The target is a protein from Bacillota bacteria that contains an AAA-type ATPase core domain.

Target sequence: MIILNIELNNIYGFNDFKMNLTYPKKIVNSIIEDEHLAGRERFRYKKAVVLMGANASGKTSLGKALRNIFAMMELDFRVDPYSMVNNKYPGSFCIDFVNEDYVLRRVEGRIDSKIKLATYHYYRAAIDKNDSYETCVRKLVRDNEYEGHMIRSRFAYPDISPELRFEGVNEKTMLKTLKAVIGTLDPTLKNIVRSKDLKDSYIIKRDDQEIIIQNGKLLNTEVLSSGTAEGIEVAIMLASIIDGKETFYYCDEHFSYIHSDIEKRIFGIMLEHLGDNEQLIFTTHNTDMLDLNLPKHSYCFLEKEKVGNRYEVSVRYASDYLKRNTDSVRCAVENDLFGSIPDDSLLDSLEIDS

Starting binder, an 84-residue minibinder: GEEEKYIARNRINYYFWEIANTPPDDKEKLDEIIEEIEKIIEENFGGKHLEWFRKVIRKKIKKYYNDHEVLREIFMEVIKRLKQ

Predicted starting complex, target first:
């Protein structure tokens, strides 16, 4: 699954929110290969996005909104999609996406938690050999056949349901990835095995104790550092990418306690293993990610501003502000061009001599 | 009309989400949710659909509400019936 456009209204903190995941022109010498739908060279999409922004800018809420919407389409009742809309106002969304069948789809939804109601409208258009996203979107027609059927999204978001991430991932790939990631974060944790006795479980054997990872969760979080505990979710996401289990991945800030250089290295490995018609959104606070020489269209920034009586979240695209090849995304971030640097002026009152 | 029935089917969808999130062994809560679904079916689709739901579906929900794949199949079966 590839997401091309996102519109959210009254969903979490999003009002009149729009995010486009396409780009207009082929990039020469990009480190990201084949940033288009396979066999549709003009159907360009952002294969990898580094999504940045200050704390509380909406990076986590965006991932949850997408997962909740696709859970509703999959008829996955374990996820609570109605909780993203308050009891005061209805929420709405519009998402343009492609599944495995080379059909551009649109889902338009309205959710009213007060009356326990959600309604959906589906649209489709075949993607012809010479279509771009823009030419194809003009061909969208109503599709009335989907009521009471599931649409599989192949969406990966580790925070919602860890046991779903173990399903279908090759055991050898999972073990290799757990050993590499966890062993990098804590070199004393070298002995990791698949449990024969526990369902969907892996065991870290350490001297006279056993540390159990069951359904993607560490059963005793106090035994390991916060960075090593985060490493479990990172390993699951990375193993899913390597095995190609899903096609869309939302990696949401799982490196809060992990060294910047390790984060960059793991992102590079994720990017290397992204196959045809796959997509990654990677959220981070790590400004060292700006040094990865990605296309400028890969860098997106969430900004939360007060507009009248409301806070509004918008997307700023590095590609809209940085037209020249010599333009530095890092310099633009350091000069607060994207509003990603927190305003610290309220702290001035706590200084001595203030 | 057809819009009212579409709305009613989507309200049943919301209640299937509540069924899936009912704690194990909270059978009183589960029965309350099932009763709300039965009310929607009676009011919008009529007594024949309600008799079918009580005979065929109610027991399946009580047995399988902790199995998300089976619960999804039950929901699709209900919607298919209510579109007839």
């Amino acid at each position: 699954m590839i997401i091309l456009n996102i519109e959210l209204n009254n969903i979490y903190g999003f009002n009149d929110f729009k995010m486009n995941l396409t780009y207009p022109k082929k990039i020469v010498n990009s480190i990201i290969e084949d940033e288009h739908l396979a066999g549709r060279e003009r159907f360009r999409y952002k294969k990898a996005v580094v999504l940045m922004g200050a704390n509380a800018s909406g990076k986590t809420s965006l991932g949850k909104a997408l997962r909740n919407i696709f859970a509703m389409m999959e008829l996955d009742f374990r996820v609570d999609p109605y909780s993203m809309v308050n009891n005061k106002y209805p929420g709405s969304f519009c998402i343009d996406f492609v599944n495995e069948d080379y059909v551009l789809r649109r889902v338009e939804g309205r959710i009213d938690s007060k009356i326990k109601l959600a309604t959906y409208h589906y649209y489709r258009a075949a993607i012809d050999k010479n279509d771009s996203y823009e030419t194809c979107v003009r061909k969208l027609v109503r599709d009335n056949e989907y009521e009471g059927h599931m649409i599989r999204s192949r969406f990966a978001y580790p925070d919602i349901s860890p046991e779903l991430r173990f399903e279908g991932v090759n055991e050898k790939t999972m073990l290799k990835t757990l050993k590499a990631v966890i062993g990098t974060l804590d070199p004393t944790l070298k002995n990791i095995v698949r449990s024969k006795d526990l369902k969907d479980s892996y065991i870290i054997k350490r001297d006279d104790q056993e540390i159990i990872i069951q359904n993607g969760k560490l059963l005793n979080t106090e035994v390991l550092s916060s960075g090593t505990a985060e490493g479990i979710e990172v390993a699951i996401m990375l193993a899913s990418i390597i095995d190609g289990k899903e096609t869309f991945y939302y990696c949401d800030e799982h490196f809060s306690y992990i060294h910047s250089d390790i984060e960059k290295r793991i992102f590079g490995i994720m990017l290397e293993h992204l196959g045809d018609n796959e997509q990654l959104i990677f959220t981070t606070h790590n400004t060292d990610m700006l040094d990865l020489n990605l296309p400028k269209h890969s860098y997106c920034f969430l900004e939360k501003e007060k507009v009248g009586n409301r806070y509004e979240v918008s997307v700023r695209y590095a590609s809209d502000y940085l037209k020249r090849n010599t333009d530095s995304v890092r310099c633009a971030v350091e000069n607060d061009l994207f509003g990603s640097i927190p305003d610290d002026s309220l702290l001035d009152s706590l200084e001595i001599d203030s | 009309g057809e819009e009212e029935k579409y709305i009613a089917r989507n309200r049943i969808n919301y209640y299937f989400w509540e069924i899936a999130n009912t704690p194990p062994d909270d059978k009183e809560k589960l029965d309350e949710i099932i009763e709300e679904i039965e009310k929607i079916i009676e009011e919008n689709f009529g007594g024949k659909h309600l008799e079918w739901f009580r005979k065929v579906i109610r027991k399946k929900i009580k047995k399988y509400y902790n199995d998300h794949e089976v619960l999804r199949e039950i929901f699709m079966e209900v919607i298919k019936r209510l579109k007839q």

The site on the target combines a strand (Lys116 to His121) with the stretch from Met72 to Tyr82 and a loop from Glu147 to Met150. The binder meets it with its first and fourth helices. Every structure and outcome here is computed, and none has been tested experimentally.

Would R72W strengthen the starting binder's grip on the target?

Prediction: No, it weakens the grip greatly. In helix 4, Arg72 lies against the target's Leu75 and Met150. Tryptophan keeps Leu75 and trades Met150 for His149, while helix 1 loses salt bridges to the target's Glu147 and Lys116. The rigid ring may shift how the binder sits.

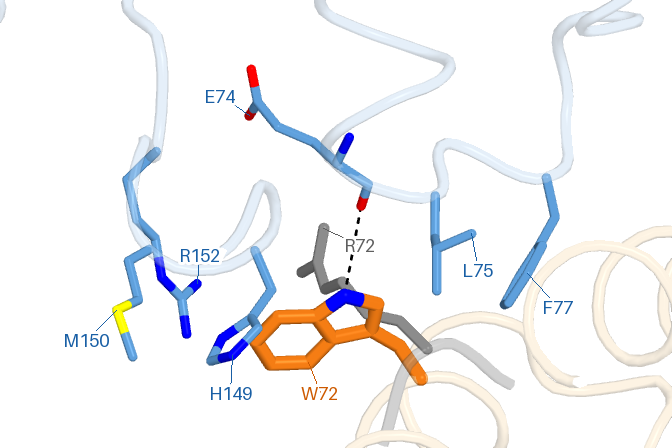
R72W beside the target's Leu75, His149 and Met150, with the old side chain gray, the new one orange and target residues blue. These views use one predicted model apiece and draw its polar contacts as dashes; the text counts only contacts that most of the models share.

With Y6R, N10V and F16L, is binding tightened or loosened?

Prediction: Loosened sharply, by the look of it. These helix 1 positions originally touch the target's Thr119, Tyr120 and Glu147 (Tyr6), Ala118 (Asn10) and Phe77 (Phe16). The mutant cannot be placed reliably, and no single substitution can be blamed.

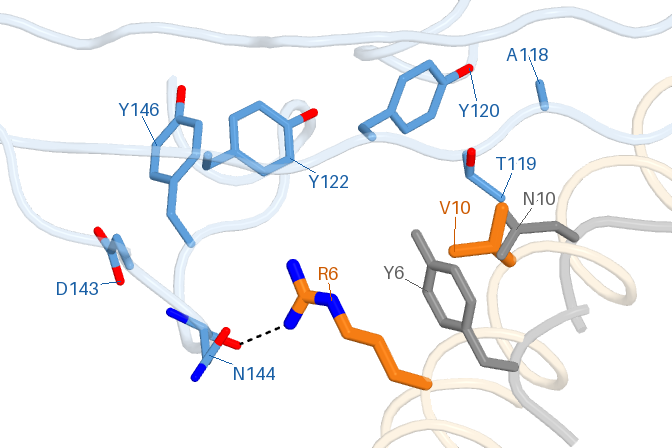
Y6R and N10V near the target's Ala118, Thr119 and Tyr120.

Judge the W17F mutant: does binding drop?

Prediction: No, it climbs. Phenylalanine gives up Trp17's hydrogen bond to the target's Val79 backbone, but keeps Phe77, Pro81 and Tyr82 and reaches Met72 and Leu75. The smaller, nonpolar ring probably fits this hydrophobic patch better. This mutant becomes the working design.

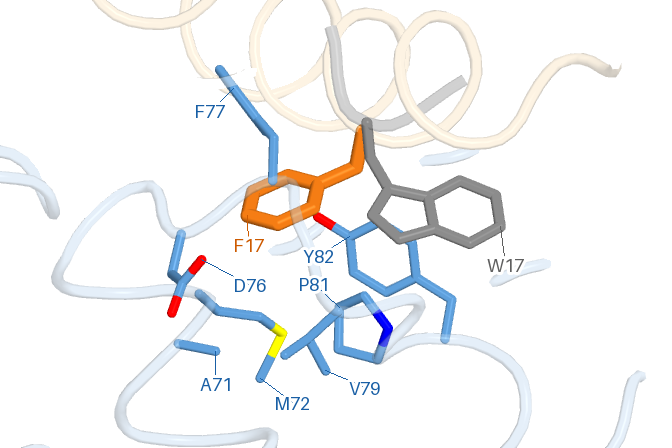
W17F among the target's Met72, Phe77, Val79, Pro81 and Tyr82.

Would R11F strengthen the grip?

Prediction: No, it weakens it. Arg11 in helix 1 touches the target's Leu117 and hydrogen-bonds to the Ile115 backbone. Phenylalanine touches both residues but cannot donate that bond, which may explain the loss. The binder's nearby Tyr14 and Tyr15 also lose contacts.

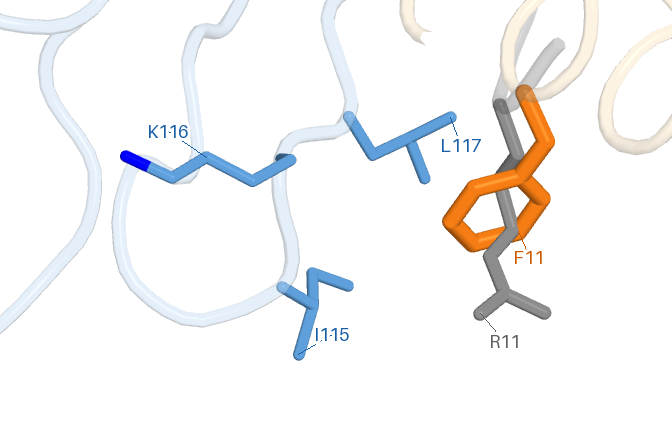
R11F next to the target's Ile115, Lys116 and Leu117.

With F16L, E18K and K83L, does binding tighten or loosen?

Prediction: It appears to loosen greatly. Leu16 still meets the target's Phe77, but the binder loses salt bridges from Glu18 to Lys116 and from Lys83 to Glu147. Lys18 finds no lasting partner, and Leu83 only grazes the target. The substitutions' separate costs are unknown.

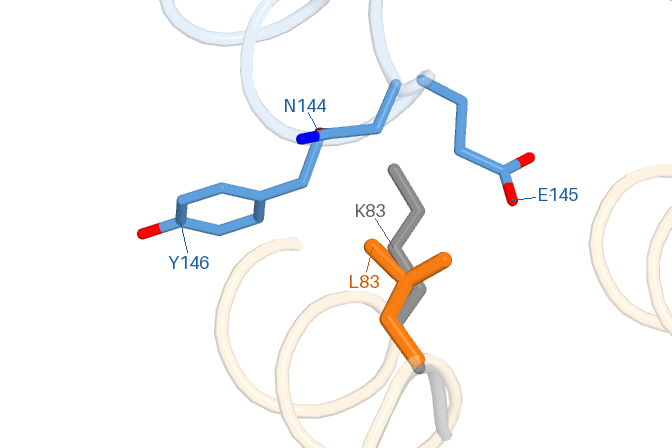
K83L near the target's Asn144, Glu145 and Tyr146, with the old binder overlaid on the new pose.

Consider N13M: does binding drop?

Prediction: No, it holds steady. Asn13 in helix 1 only brushes the target's Leu75, whereas methionine rests against both Leu75 and Tyr120. The added contact brings no clear gain, so the working design is unchanged.

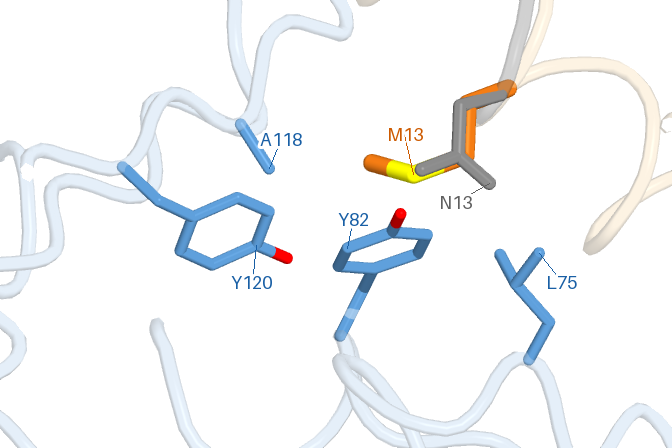
N13M by the target's Leu75 and Tyr120.

Would N10Q, N13M and K59P together strengthen the grip?

Prediction: Yes, they strengthen binding. Asn10 only skims the target's strand, while the longer glutamine hydrogen-bonds to its Ala118 backbone. Met13 again meets the target's Leu75 and Tyr120, and position 59 in helix 3 makes no stable contact before or after. Since N13M alone is neutral, Gln10 is a plausible contributor, though it is not isolated. All three join the working design.

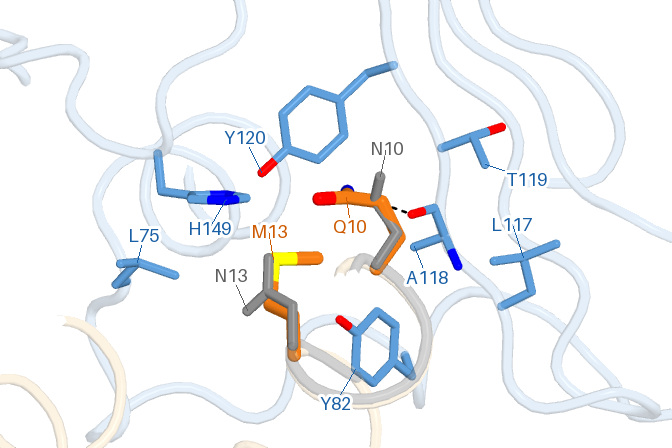
N10Q and N13M near the target's Leu75, Ala118 and Tyr120.

With M13F, is binding tightened or loosened?

Prediction: Loosened considerably, it seems. The ring keeps methionine's partners and adds the target's Met72, but the binder's Gln10 loses its hydrogen bond and Phe17 loses the target's Leu75. A rigid ring here may crowd its neighbors.

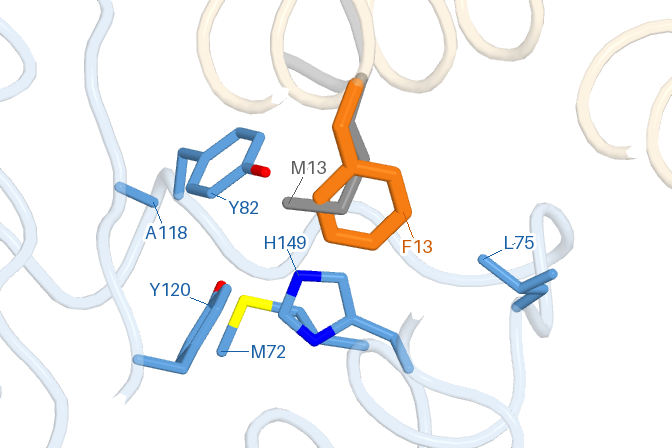
M13F among the target's Met72, Leu75 and Tyr120.

Judge F16V, H68I and M76D together: does binding drop?

Prediction: Yes, steeply. Val16 still touches the target's Phe77. In helix 4, Ile68 keeps the target's Arg78 but loses Phe77, and Asp76 has only a faint contact with His149, where methionine nestled. Thinner nonpolar packing could account for the combined loss.

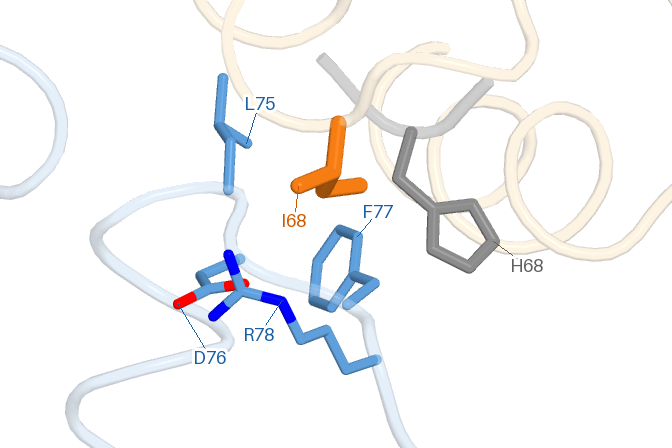
H68I beside the target's Phe77 and Arg78.

Would M13K with F17W strengthen the grip?

Prediction: No, the grip weakens. Lys13 keeps the target's Tyr120 but loses Leu75, Trp17 lacks phenylalanine's contacts with Met72 and Leu75, and Gln10's hydrogen bond disappears. Either the new charge beside nonpolar residues or the larger ring could be responsible.

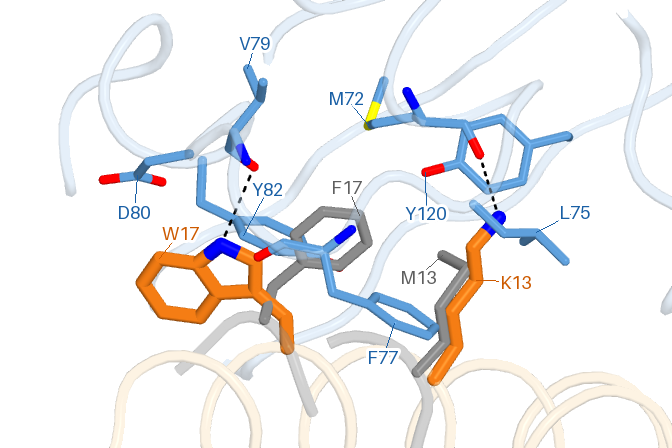
M13K and F17W near the target's Leu75, Phe77, Tyr82 and Tyr120.

With E18L and R72K, is binding tightened or loosened?

Prediction: Tightened, by the look of it. Leu18 gives up the salt bridge to the target's Lys116. Lys72 keeps the target's Leu75, loses Phe77 and a hydrogen bond to the Glu74 backbone, and no longer sits close to the positive Arg152. Easing that repulsion may help, as may the binder's Tyr6 and Arg9 regaining contact with the target's Glu147. Neither substitution is tested alone, and both enter the working design.

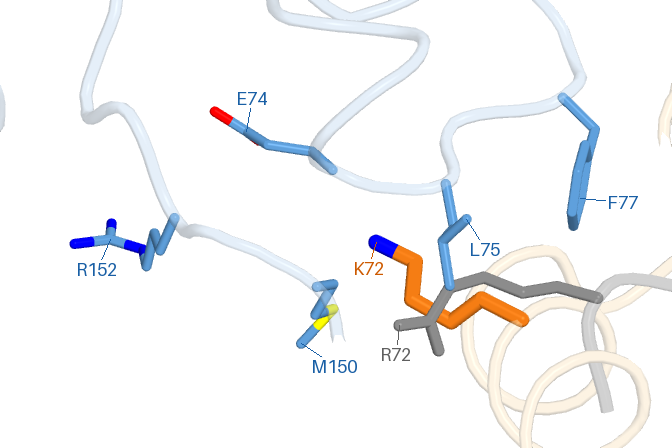
R72K near the target's Glu74, Leu75 and Arg152.

Judge the mutant with F17W, H68Q and F75L: does binding drop?

Prediction: Yes, it drops sharply. Trp17 adds hydrogen bonds to the target's Phe77 and Val79 backbones but loses Tyr82. Gln68 trades the target's Arg78 for Phe77, and the binder's Leu75 keeps phenylalanine's partners. The new bonds apparently fail to offset other changes, including Tyr6 and Arg9 parting from the target's Glu147.

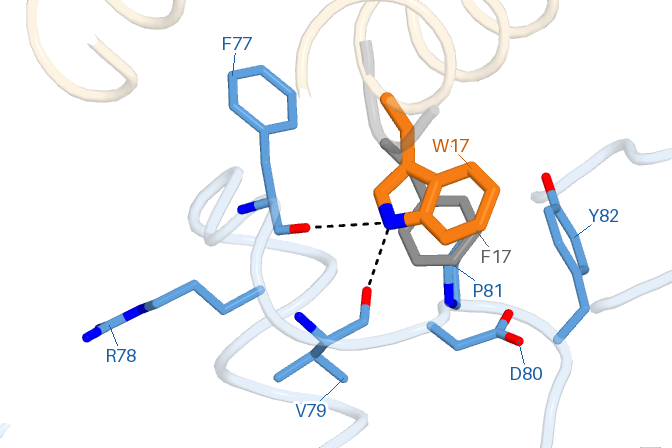
F17W beside the target's Phe77, Val79 and Tyr82.

Would Q10L and F75Q strengthen the grip?

Prediction: No, they weaken it greatly. Leu10 still touches the target's Thr119 but cannot hydrogen-bond to Ala118. Replacing the binder's Phe75 with glutamine keeps the target's Phe77 and loses its Leu75. Both mismatches may matter: a nonpolar side chain faces backbone, and a polar one faces a hydrophobic patch.

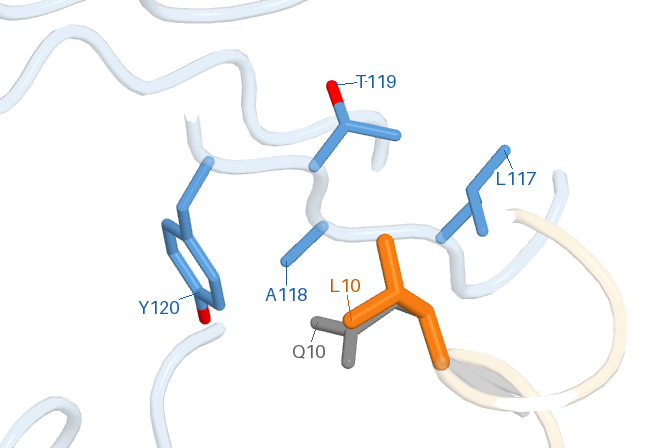
Q10L against the target's Ala118 and Thr119.

With M13I and H68N, does binding tighten or loosen?

Prediction: It seems to loosen a great deal. Ile13 touches the target's Leu75 instead of Met72 and Tyr120, while Asn68 keeps Arg78. The binder also loses Gln10's hydrogen bond and Arg9's salt bridge. Branched isoleucine may lack methionine's reach, although H68N could contribute too.

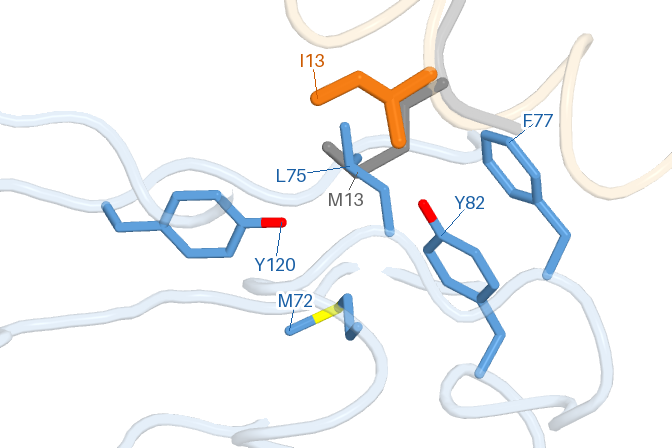
M13I among the target's Met72, Leu75 and Tyr120.

Consider Y6I, F17A and K72F: does binding drop?

Prediction: Yes, drastically, and no dependable pose emerges. The substitutions remove Tyr6 from the target's strand, Phe17 from its Val79, Asp80 and Tyr82, and Lys72 from its Leu75. Losing both aromatic anchors is a plausible cause, but the effects cannot be separated.

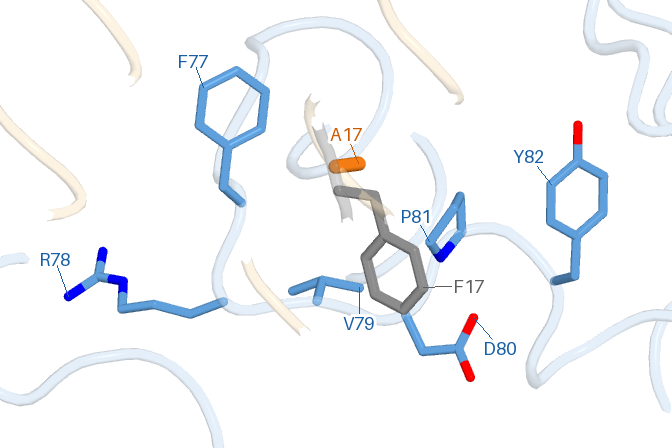
F17A near the target's Val79, Asp80 and Tyr82.

The best design overall carries N10Q, N13M, W17F, E18L, K59P and R72K. It has a confidently modelled interface and is predicted to bind far better than the starting binder.

Final sequence: GEEEKYIARQRIMYYFFLIANTPPDDKEKLDEIIEEIEKIIEENFGGKHLEWFRKVIRPKIKKYYNDHEVLKEIFMEVIKRLKQ

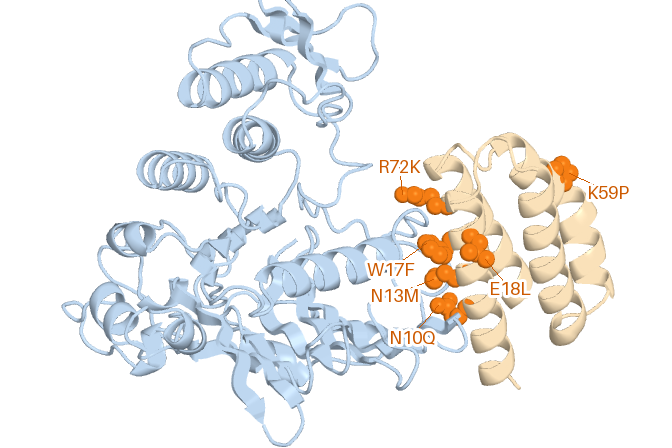
The final complex, with the target pale blue, the binder pale orange and side chains that differ from the start as orange spheres.

Against this target, the predictions favor a nonpolar center bordered by polar contacts. The binder's Phe16, Ala20, Leu71 and Phe75 cover the target's Phe77, while Phe75, Met76 and Lys72 meet its Leu75. Position 17 does better with phenylalanine than tryptophan, and position 13 accommodates flexible methionine. At the edges, the favored design has Tyr6 and Gln10 hydrogen-bonding to the target's strand backbone, Arg9 and Lys83 engaging its Glu147, and His68 against its Arg78.

The predictions argue against phenylalanine at binder positions 11 and 13 and tryptophan at 72. Less certainly, since the evidence comes from combined substitutions, they discourage polar or charged replacements at 75 and 76, nonpolar ones at 10, and removing the rings at 6 and 17.